# A nanobody against a Bdellovibrionota ferredoxin subunit

The surface covered by this nanobody is made mostly of loops, with strand residues at one side, and mixes small nonpolar side chains with aromatic and charged ones. It belongs to the ferredoxin subunit of a non-heme iron oxygenase from Bdellovibrionota. All structures and changes in binding described here come from computation, not experiment.

Target sequence: MEYKVARVDQVEPGSCLAVNAGDFELVLFCHADGSYSALEDCCSHADVQLSLGTFENGEIECVAHGARFDARTGKALCMPAVKAVASYQVKIVDQDIFIVLPN

Starting nanobody: DVQLVESGGGLVQPGGSLRLSCAYSGSTSGIFSFDWYRQAPGKERELVAGIIYVAADNADSTNYADSVKGRFTISRDSAKNTVYLQMNSLKPEDTAVYYCNADLRLRGRRYDYWGQGTQVTVSS

Predicted starting complex, target first:
């Protein structure tokens, strides 16, 4: 299933936006190069939204414990083993941003 | 609802191998990641290995605790709805109950699924 979650003018390069796709709470990233990615909006180590953290250089840092994740893949980047977060495909159609969920 | 069932545990000598299986069933379409945890007597449950589908790569990615890196391999067979943990070069320190875990967040609710566990004993 594809869900319209935002328009392109709602998120600037270098920023992220909390969005909903059906029942899923996600964070949409607009990277400096204008490309997009989407992750689950929950830090795997703490019960906080990733969208409240710091998005820099393709990495999202959780506010709770400073855990860092690759904003494109959801892979954990910190030294202690930390559970990765789920990633989702993003499609752009004209000015609309869609996130693809499994059926 | 989601069910996870572990199997493949047992008694093995140091240096031996075991393959654990985690069969998953139910409403699993929103679950992209599975983890293996273990808990030794008197210790806290610790993450051993994880596998997650990375949409950008259209491929699974894996991660491991330092204590098992190079010895354990997590994999997934989506056609069989099963996650595996191949454990090689087993040590007495690997003795624990091993648990399969998956979680899902919907509308701010956390759905956390655990199996009942399978015992692995590495006897010296």
């Amino acid at each position: 299933m594809e869900y319209k979650v935002a328009r392109v003018d709602q998120v600037e390069p270098g920023s992220c936006l909390a969005v909903n796709a059906g029942d899923f709470e996600l964070v949409l990233f607009c990277h400096a190069d204008g490309s997009y990615s989407a992750l689950e909006d929950c830090c795997s180590h703490a019960d906080v939204q990733l969208s409240l953290g710091t998005f820099e250089n393709g990495e999202i840092e959780c506010v709770a414990h400073g855990a860092r994740f690759d904003a494109r893949t959801g892979k954990a980047l910190c030294m202690p083993a930390v559970k990765a977060v789920a990633s989702y495909q993003v499609k752009i159609v004209d000015q609309d941003i869609f996130i693809v969920l499994p059926n | 609802d989601v069910q996870l069932v572990e199997s493949g545990g047992g008694l093995v000598q140091p240096g031996g191998s075991l393959r654990l299986s985690c069969a998953y069933s139910g409403s699993t379409s929103g679950i992209f990641s599975f983890d293996w945890y273990r808990q030794a007597p008197g210790k806290e449950r610790e993450l051993v290995a994880g596998i997650i589908y990375v949409a950008a790569d259209n491929a699974d990615s894996t991660n491991y605790a330092d204590s098992v890196k190079g010895r354990f391999t997590i994999s997934r067979d989506s056609a069989k709805n099963t996650v595996y943990l191949q454990m090689n070069s087993l040590k007495p320190e690997d003795t624990a109950v091993y648990y399969c875990n998956a979680d899902l967040r919907l509308r701010g609710r956390r759905y956390d699924y655990w199996g009942q566990g399978t015992q692995v004993t590495v006897s010296s």

Numbering is sequential along each chain and follows no antibody scheme. Initially, F32 in CDR1 rests against target A86, Y88 and P102, while CDR2 lies along target T73 and parts of the stretch from A84 to Q89. CDR3 reaches target D23 to E25, and binder D35, N101 and D103 meet target K83. Each variant is made from the working design, the best so far, and compared with it.

## The CDR2 and CDR3 flanks

The first variant changes V to T at position 54 in CDR2 and is a poorer predicted binder. The valine lies against target T73. Threonine has a similar shape but replaces a methyl group with a hydroxyl, which may be costly to bury there. The variant cannot be placed reliably on the target, so this remains an inference.

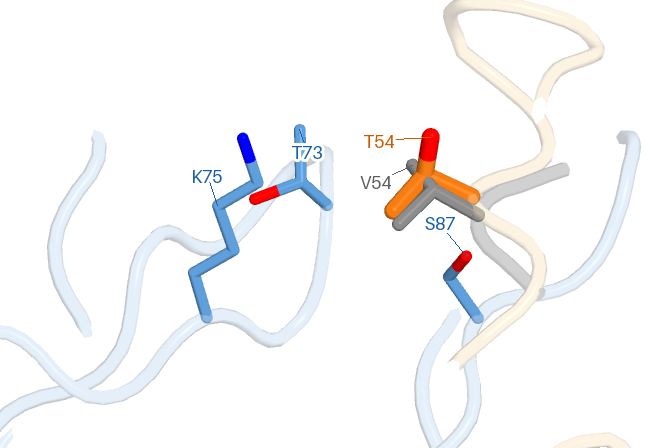
V to T at position 54 near target T73, K75 and S87, with the old side chain gray, the new one orange and target residues blue. Throughout, dashed lines are the polar contacts of just the one model drawn; the description keeps to bonds found in a majority of the models.

With G to P at position 30, N to T at position 101 and G to N at position 108, predicted binding is weaker. Beforehand, G30 grazes target F24, N101 hydrogen-bonds to target K83, and the G108 backbone bonds to target E25. No dependable complex emerges, leaving the responsible mutation unknown.

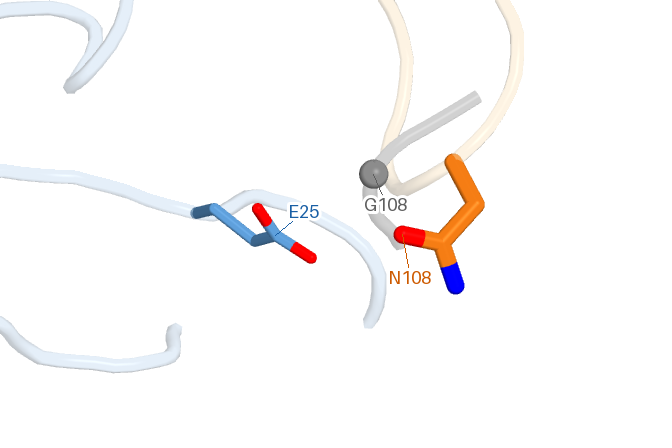
G to N at position 108, beside target E25.

Combining A to P at position 55, R to Y at position 105 and G to S at position 108 gives a far better predicted binder. The pose shifts. Where R105 touched target C42, the tyrosine lies against target F24, L26 and E40 and hydrogen-bonds to the E25 backbone. S108 also contacts E25. P55 still touches target S87 but loses alanine's backbone bonds to S87 and Q89, consistent with proline's lack of an amide hydrogen. An aromatic ring plausibly suits the nonpolar patch around F24, although no mutation is tested alone. All three enter the working design.

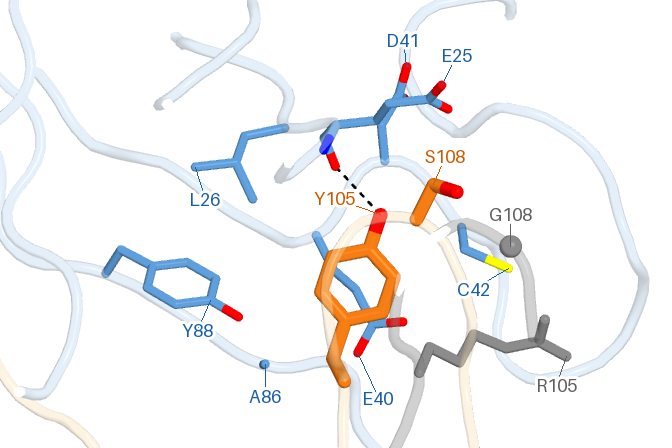
R to Y at position 105 and G to S at position 108 near target E25, L26 and E40, with the old binder laid onto the new pose.

## CDR3 between target E40 and K83

Changing S to N at position 29, R to F at position 110 and D to S at position 112 is expected to reduce affinity greatly. R110 had formed a salt bridge with target E40 and a hydrogen bond to the target A84 backbone, whereas phenylalanine only brushes E40 and K83. S112 gives up the aspartate's salt bridge with K83, and position 29 loses a marginal contact. The lost charge pairs are a likely cost, even though binder D35 now pairs with K83.

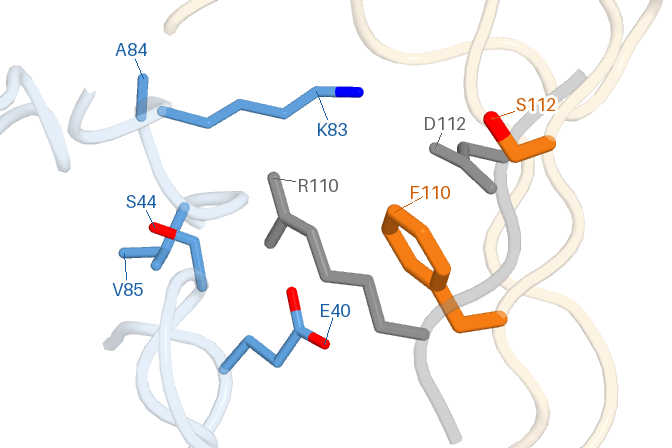
R to F at position 110 and D to S at position 112, near target E40, S44 and K83.

The next variant carries Y to I at position 105, R to I at position 110 and D to R at position 112, and it comes out far behind in the prediction. In a shifted pose, both isoleucines find target F24, but the hydrogen bond from position 105 and the salt bridge from position 110 are gone. R112 puts a positive charge beside target K83, probably turning attraction into repulsion.

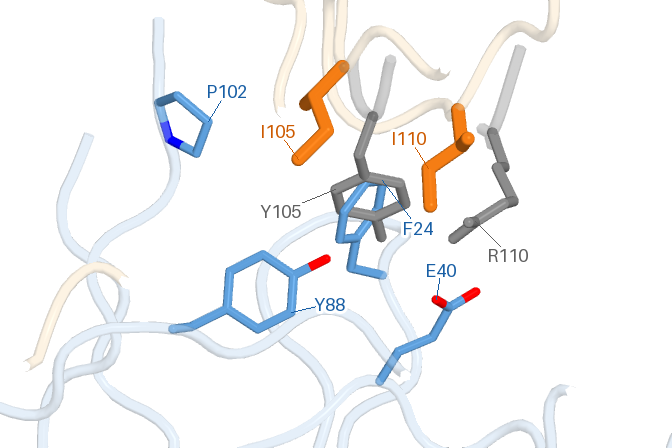
Y to I at position 105 and R to I at position 110 near target F24, E40, Y88 and P102, with the old binder laid onto the new pose.

Together, F to L at position 32, N to E at position 101 and Y to W at position 105 are inferior by the score. The binder shifts again. E101 turns a hydrogen bond with target K83 into a salt bridge, and W105 reaches target F24, L101 and P102. However, L32 only skims the surface where phenylalanine sat against target V85 and A86, a loss that may outweigh the new contacts.

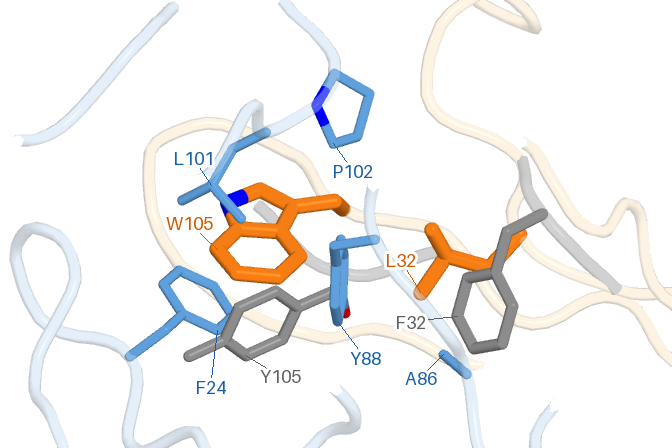
Y to W at position 105 and F to L at position 32 near target F24, A86, Y88 and P102, with the old binder laid onto the new pose.

## The surface around target K75 and A86

Predicted binding is essentially unchanged by F to R at position 32, I to W at position 52 and R to P at position 107. R32 keeps contact with target A86 and pairs with target E40. W52 retains isoleucine's contacts with target K75 and A84 and adds a hydrogen bond to the target T73 backbone. P107 touches target D23 and F24 but forfeits a salt bridge with D23 and a backbone bond to E25. Gains and losses may cancel, and the working design stays as it is.

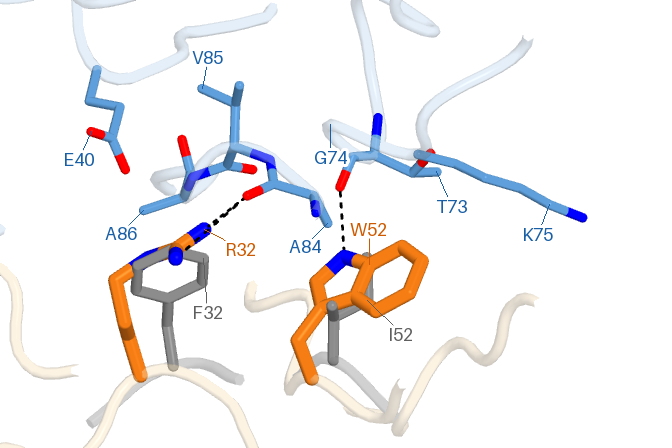
I to W at position 52 and F to R at position 32, near target E40, T73, K75, A84 and A86.

On its own, I to W at position 52 is expected to enhance affinity. The broad indole ring lies against target K75 and A84, and its NH can supply the bond to the T73 backbone that isoleucine cannot make. This seems to outweigh a lost backbone bond from binder T62 to K75. W52 is carried forward, and its benefit suggests that the previous variant's other two mutations were jointly a burden.

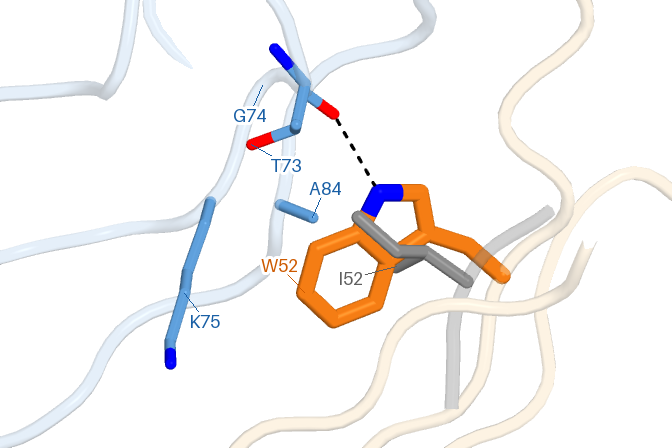
I to W at position 52, beside target T73, G74, K75 and A84.

Tested alone, F to L at position 32 makes a much poorer predicted binder. Phenylalanine rests on target A86, which the shorter leucine scarcely reaches. Covering so small a residue appears to need a side chain with more reach, and hydrophobicity alone is insufficient.

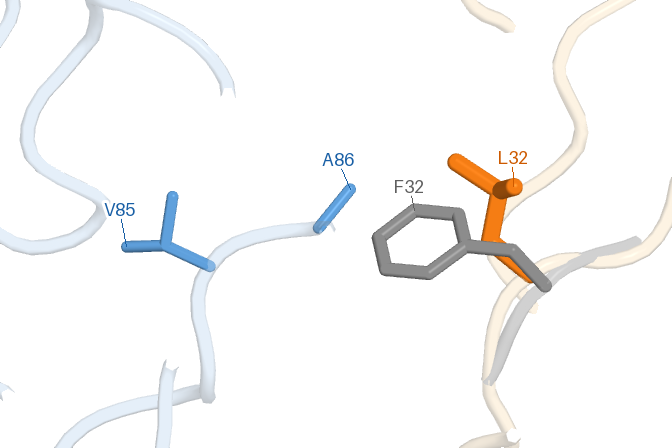
F to L at position 32, facing target V85 and A86.

A variant with V to I at position 54, Y to V at position 105 and S to R at position 108 falls behind in the prediction. I54 preserves the contact with target T73, and R108 trades contacts with target D23 and F24 for a salt bridge with E25. In the working design, Y105 now touches F24 and hydrogen-bonds to target E40, while valine merely touches E40. Losing the ring and its hydroxyl is a plausible cause.

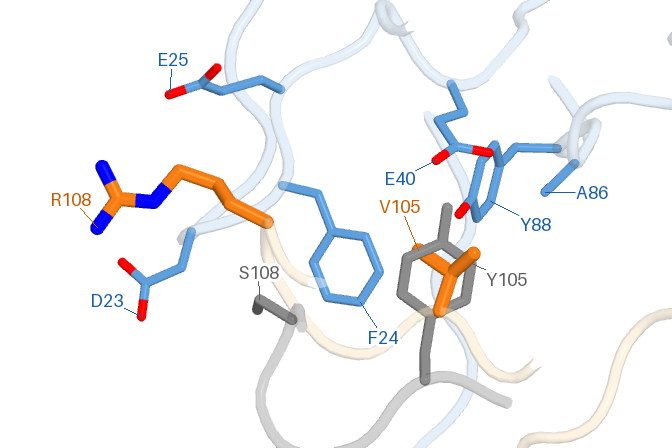
Y to V at position 105 and S to R at position 108, near target D23, F24, E25 and E40.

## The partners of target K83

Predicted binding is weaker after D to Y at position 112. Tyrosine lies against target K83 but cannot reproduce aspartate's salt bridge. Binder D35 gains a bridge to the lysine, apparently without making up the difference. This isolated change supports keeping a negative charge at position 112.

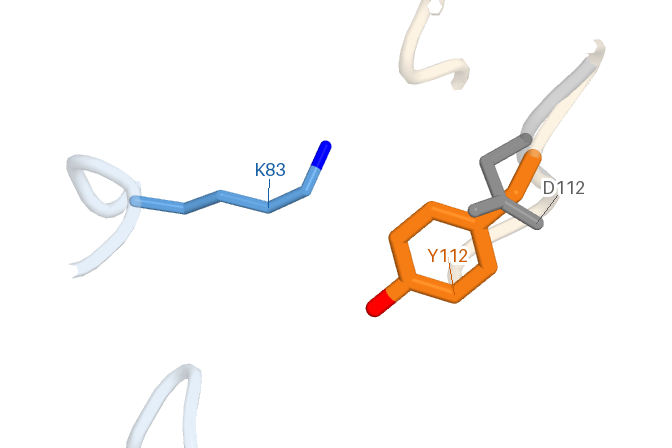
D to Y at position 112, next to target K83.

The single mutation N to R at position 101 is far inferior by the score. Asparagine's hydrogen bond to target K83 gives way to simple contact, and binder D112 also loses its salt bridge with that lysine. A long, positive side chain probably disrupts the polar arrangement around K83.

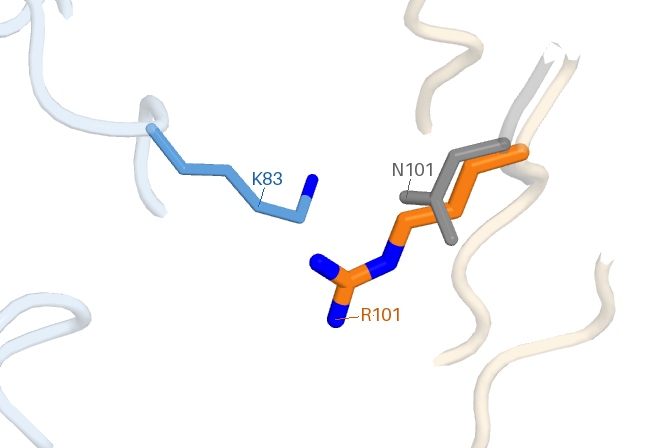
N to R at position 101, next to target K83.

## The loops along target A86 to Q89

Introducing P to L at position 55, Y to G at position 105 and S to I at position 108 is expected to reduce affinity sharply. The original residues contact target S87, F24 and E40, and D23 and F24, respectively. Glycine removes the tyrosine side chain and may loosen CDR3, but without a trustworthy pose the effects cannot be separated.

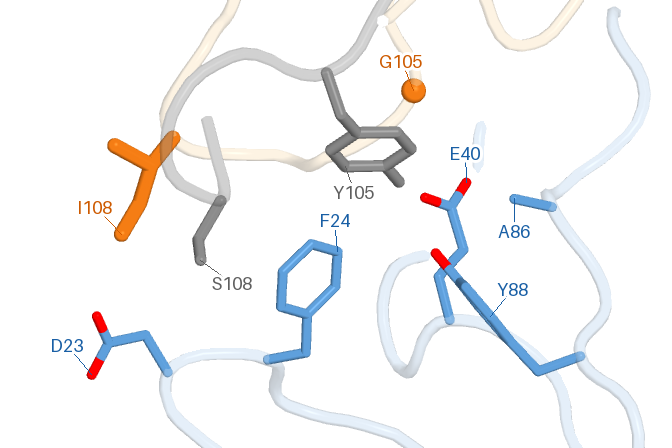
Y to G at position 105 and S to I at position 108 near target D23, F24 and E40, with the variant laid onto the earlier design's pose.

With P to A at position 55, S to P at position 108 and R to L at position 110, the nanobody comes out ahead in the prediction. The pose shifts, and the restored alanine regains its backbone bond to target S87 and contacts with Y88 and Q89. Binder Y105 settles against target A86, Y88 and P102. Neither P108 nor L110 holds a steady contact, so the salt bridge from position 110 to target E40 proves dispensable here. The closer fit of A55 and Y105 may explain the gain, though no single mutation can be credited. All three join the working design.

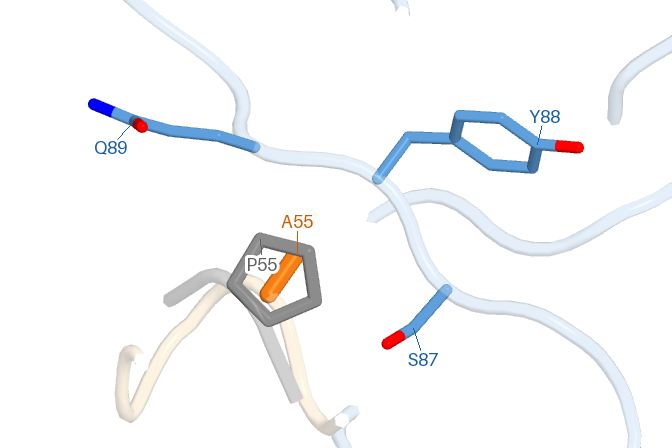
P to A at position 55, along target S87, Y88 and Q89.

Mutating F to H at position 32, W to F at position 52 and A to L at position 55 leaves predicted binding much weaker. H32 touches target A84 and A86 instead of V85 and A86. F52 keeps its contacts with target K75 and A84 but has no donor for the T73 backbone. L55 touches only target Y88 and loses the bond to S87. These lost hydrogen bonds may matter more than the new ones binder L106 could offer, as it bonds to the target at Y88.

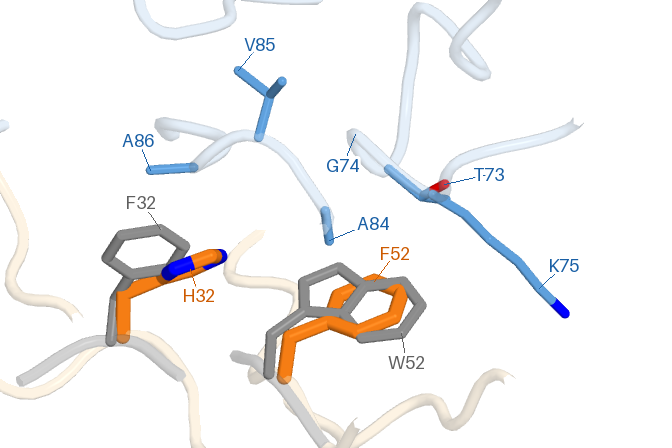
W to F at position 52 and F to H at position 32, near target T73, K75, A84, V85 and A86.

A far poorer predicted binder results from F to H at position 32, D to K at position 103 and R to E at position 109. Before mutation, F32 covers target V85 and A86, D103 pairs with target K83, and R109 pairs with target E40. Both charge reversals would set like charges together, a likely explanation, although the modelled pose is too uncertain to confirm it.

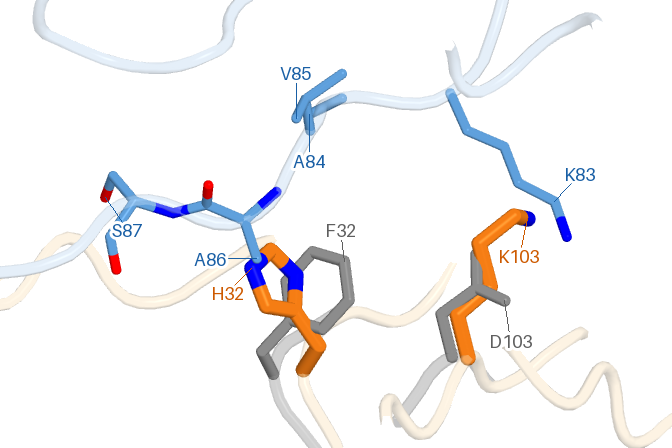
F to H at position 32 and D to K at position 103 near target K83 to S87, with the variant laid onto the earlier design's pose.

## The interface as a whole

The best design overall differs from the start by W52, Y105, P108 and L110, with position 55 back at alanine. It is a far better predicted binder than the starting nanobody, and its interface is modelled with confidence.

Final nanobody: DVQLVESGGGLVQPGGSLRLSCAYSGSTSGIFSFDWYRQAPGKERELVAGIWYVAADNADSTNYADSVKGRFTISRDSAKNTVYLQMNSLKPEDTAVYYCNADLYLRPRLYDYWGQGTQVTVSS

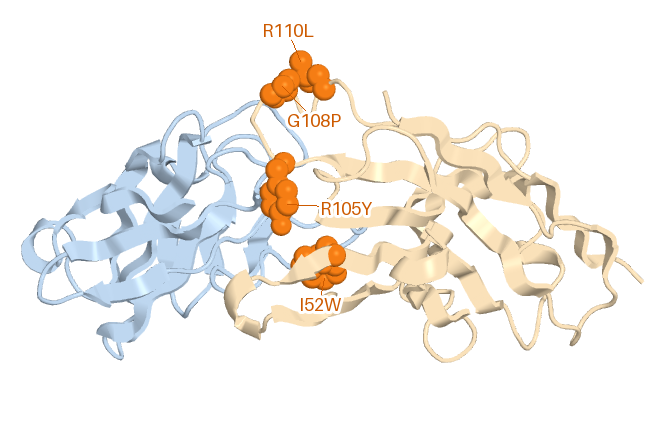
The final complex, with the target pale blue, the binder pale orange and side chains that differ from the start as orange spheres.

The predictions favor aromatic side chains over the target's nonpolar surface. Binder F32 covers target V85 and A86, and W52 lies across K75 and A84 while bonding to the T73 backbone. Y105 sits against target A86, Y88 and P102, though its support comes only from combined mutations. In CDR2, the favored design keeps a nonpolar V54 against target T73 and a small A55 whose backbone can bond to target S87.

They also favor matching charges. Target K83 is met by neutral, polar N101 and acidic D103 and D112, while target E40 pairs with binder R109 and target R72 with binder D57. Positions 108 and 110 need no steady contact in this pose. The changes to avoid, by these predictions, are leucine at position 32, threonine at position 54, loss of the acid at position 112 and positive charge near target K83. Less certainly, they also argue against removing the ring at position 105 or placing leucine at position 55.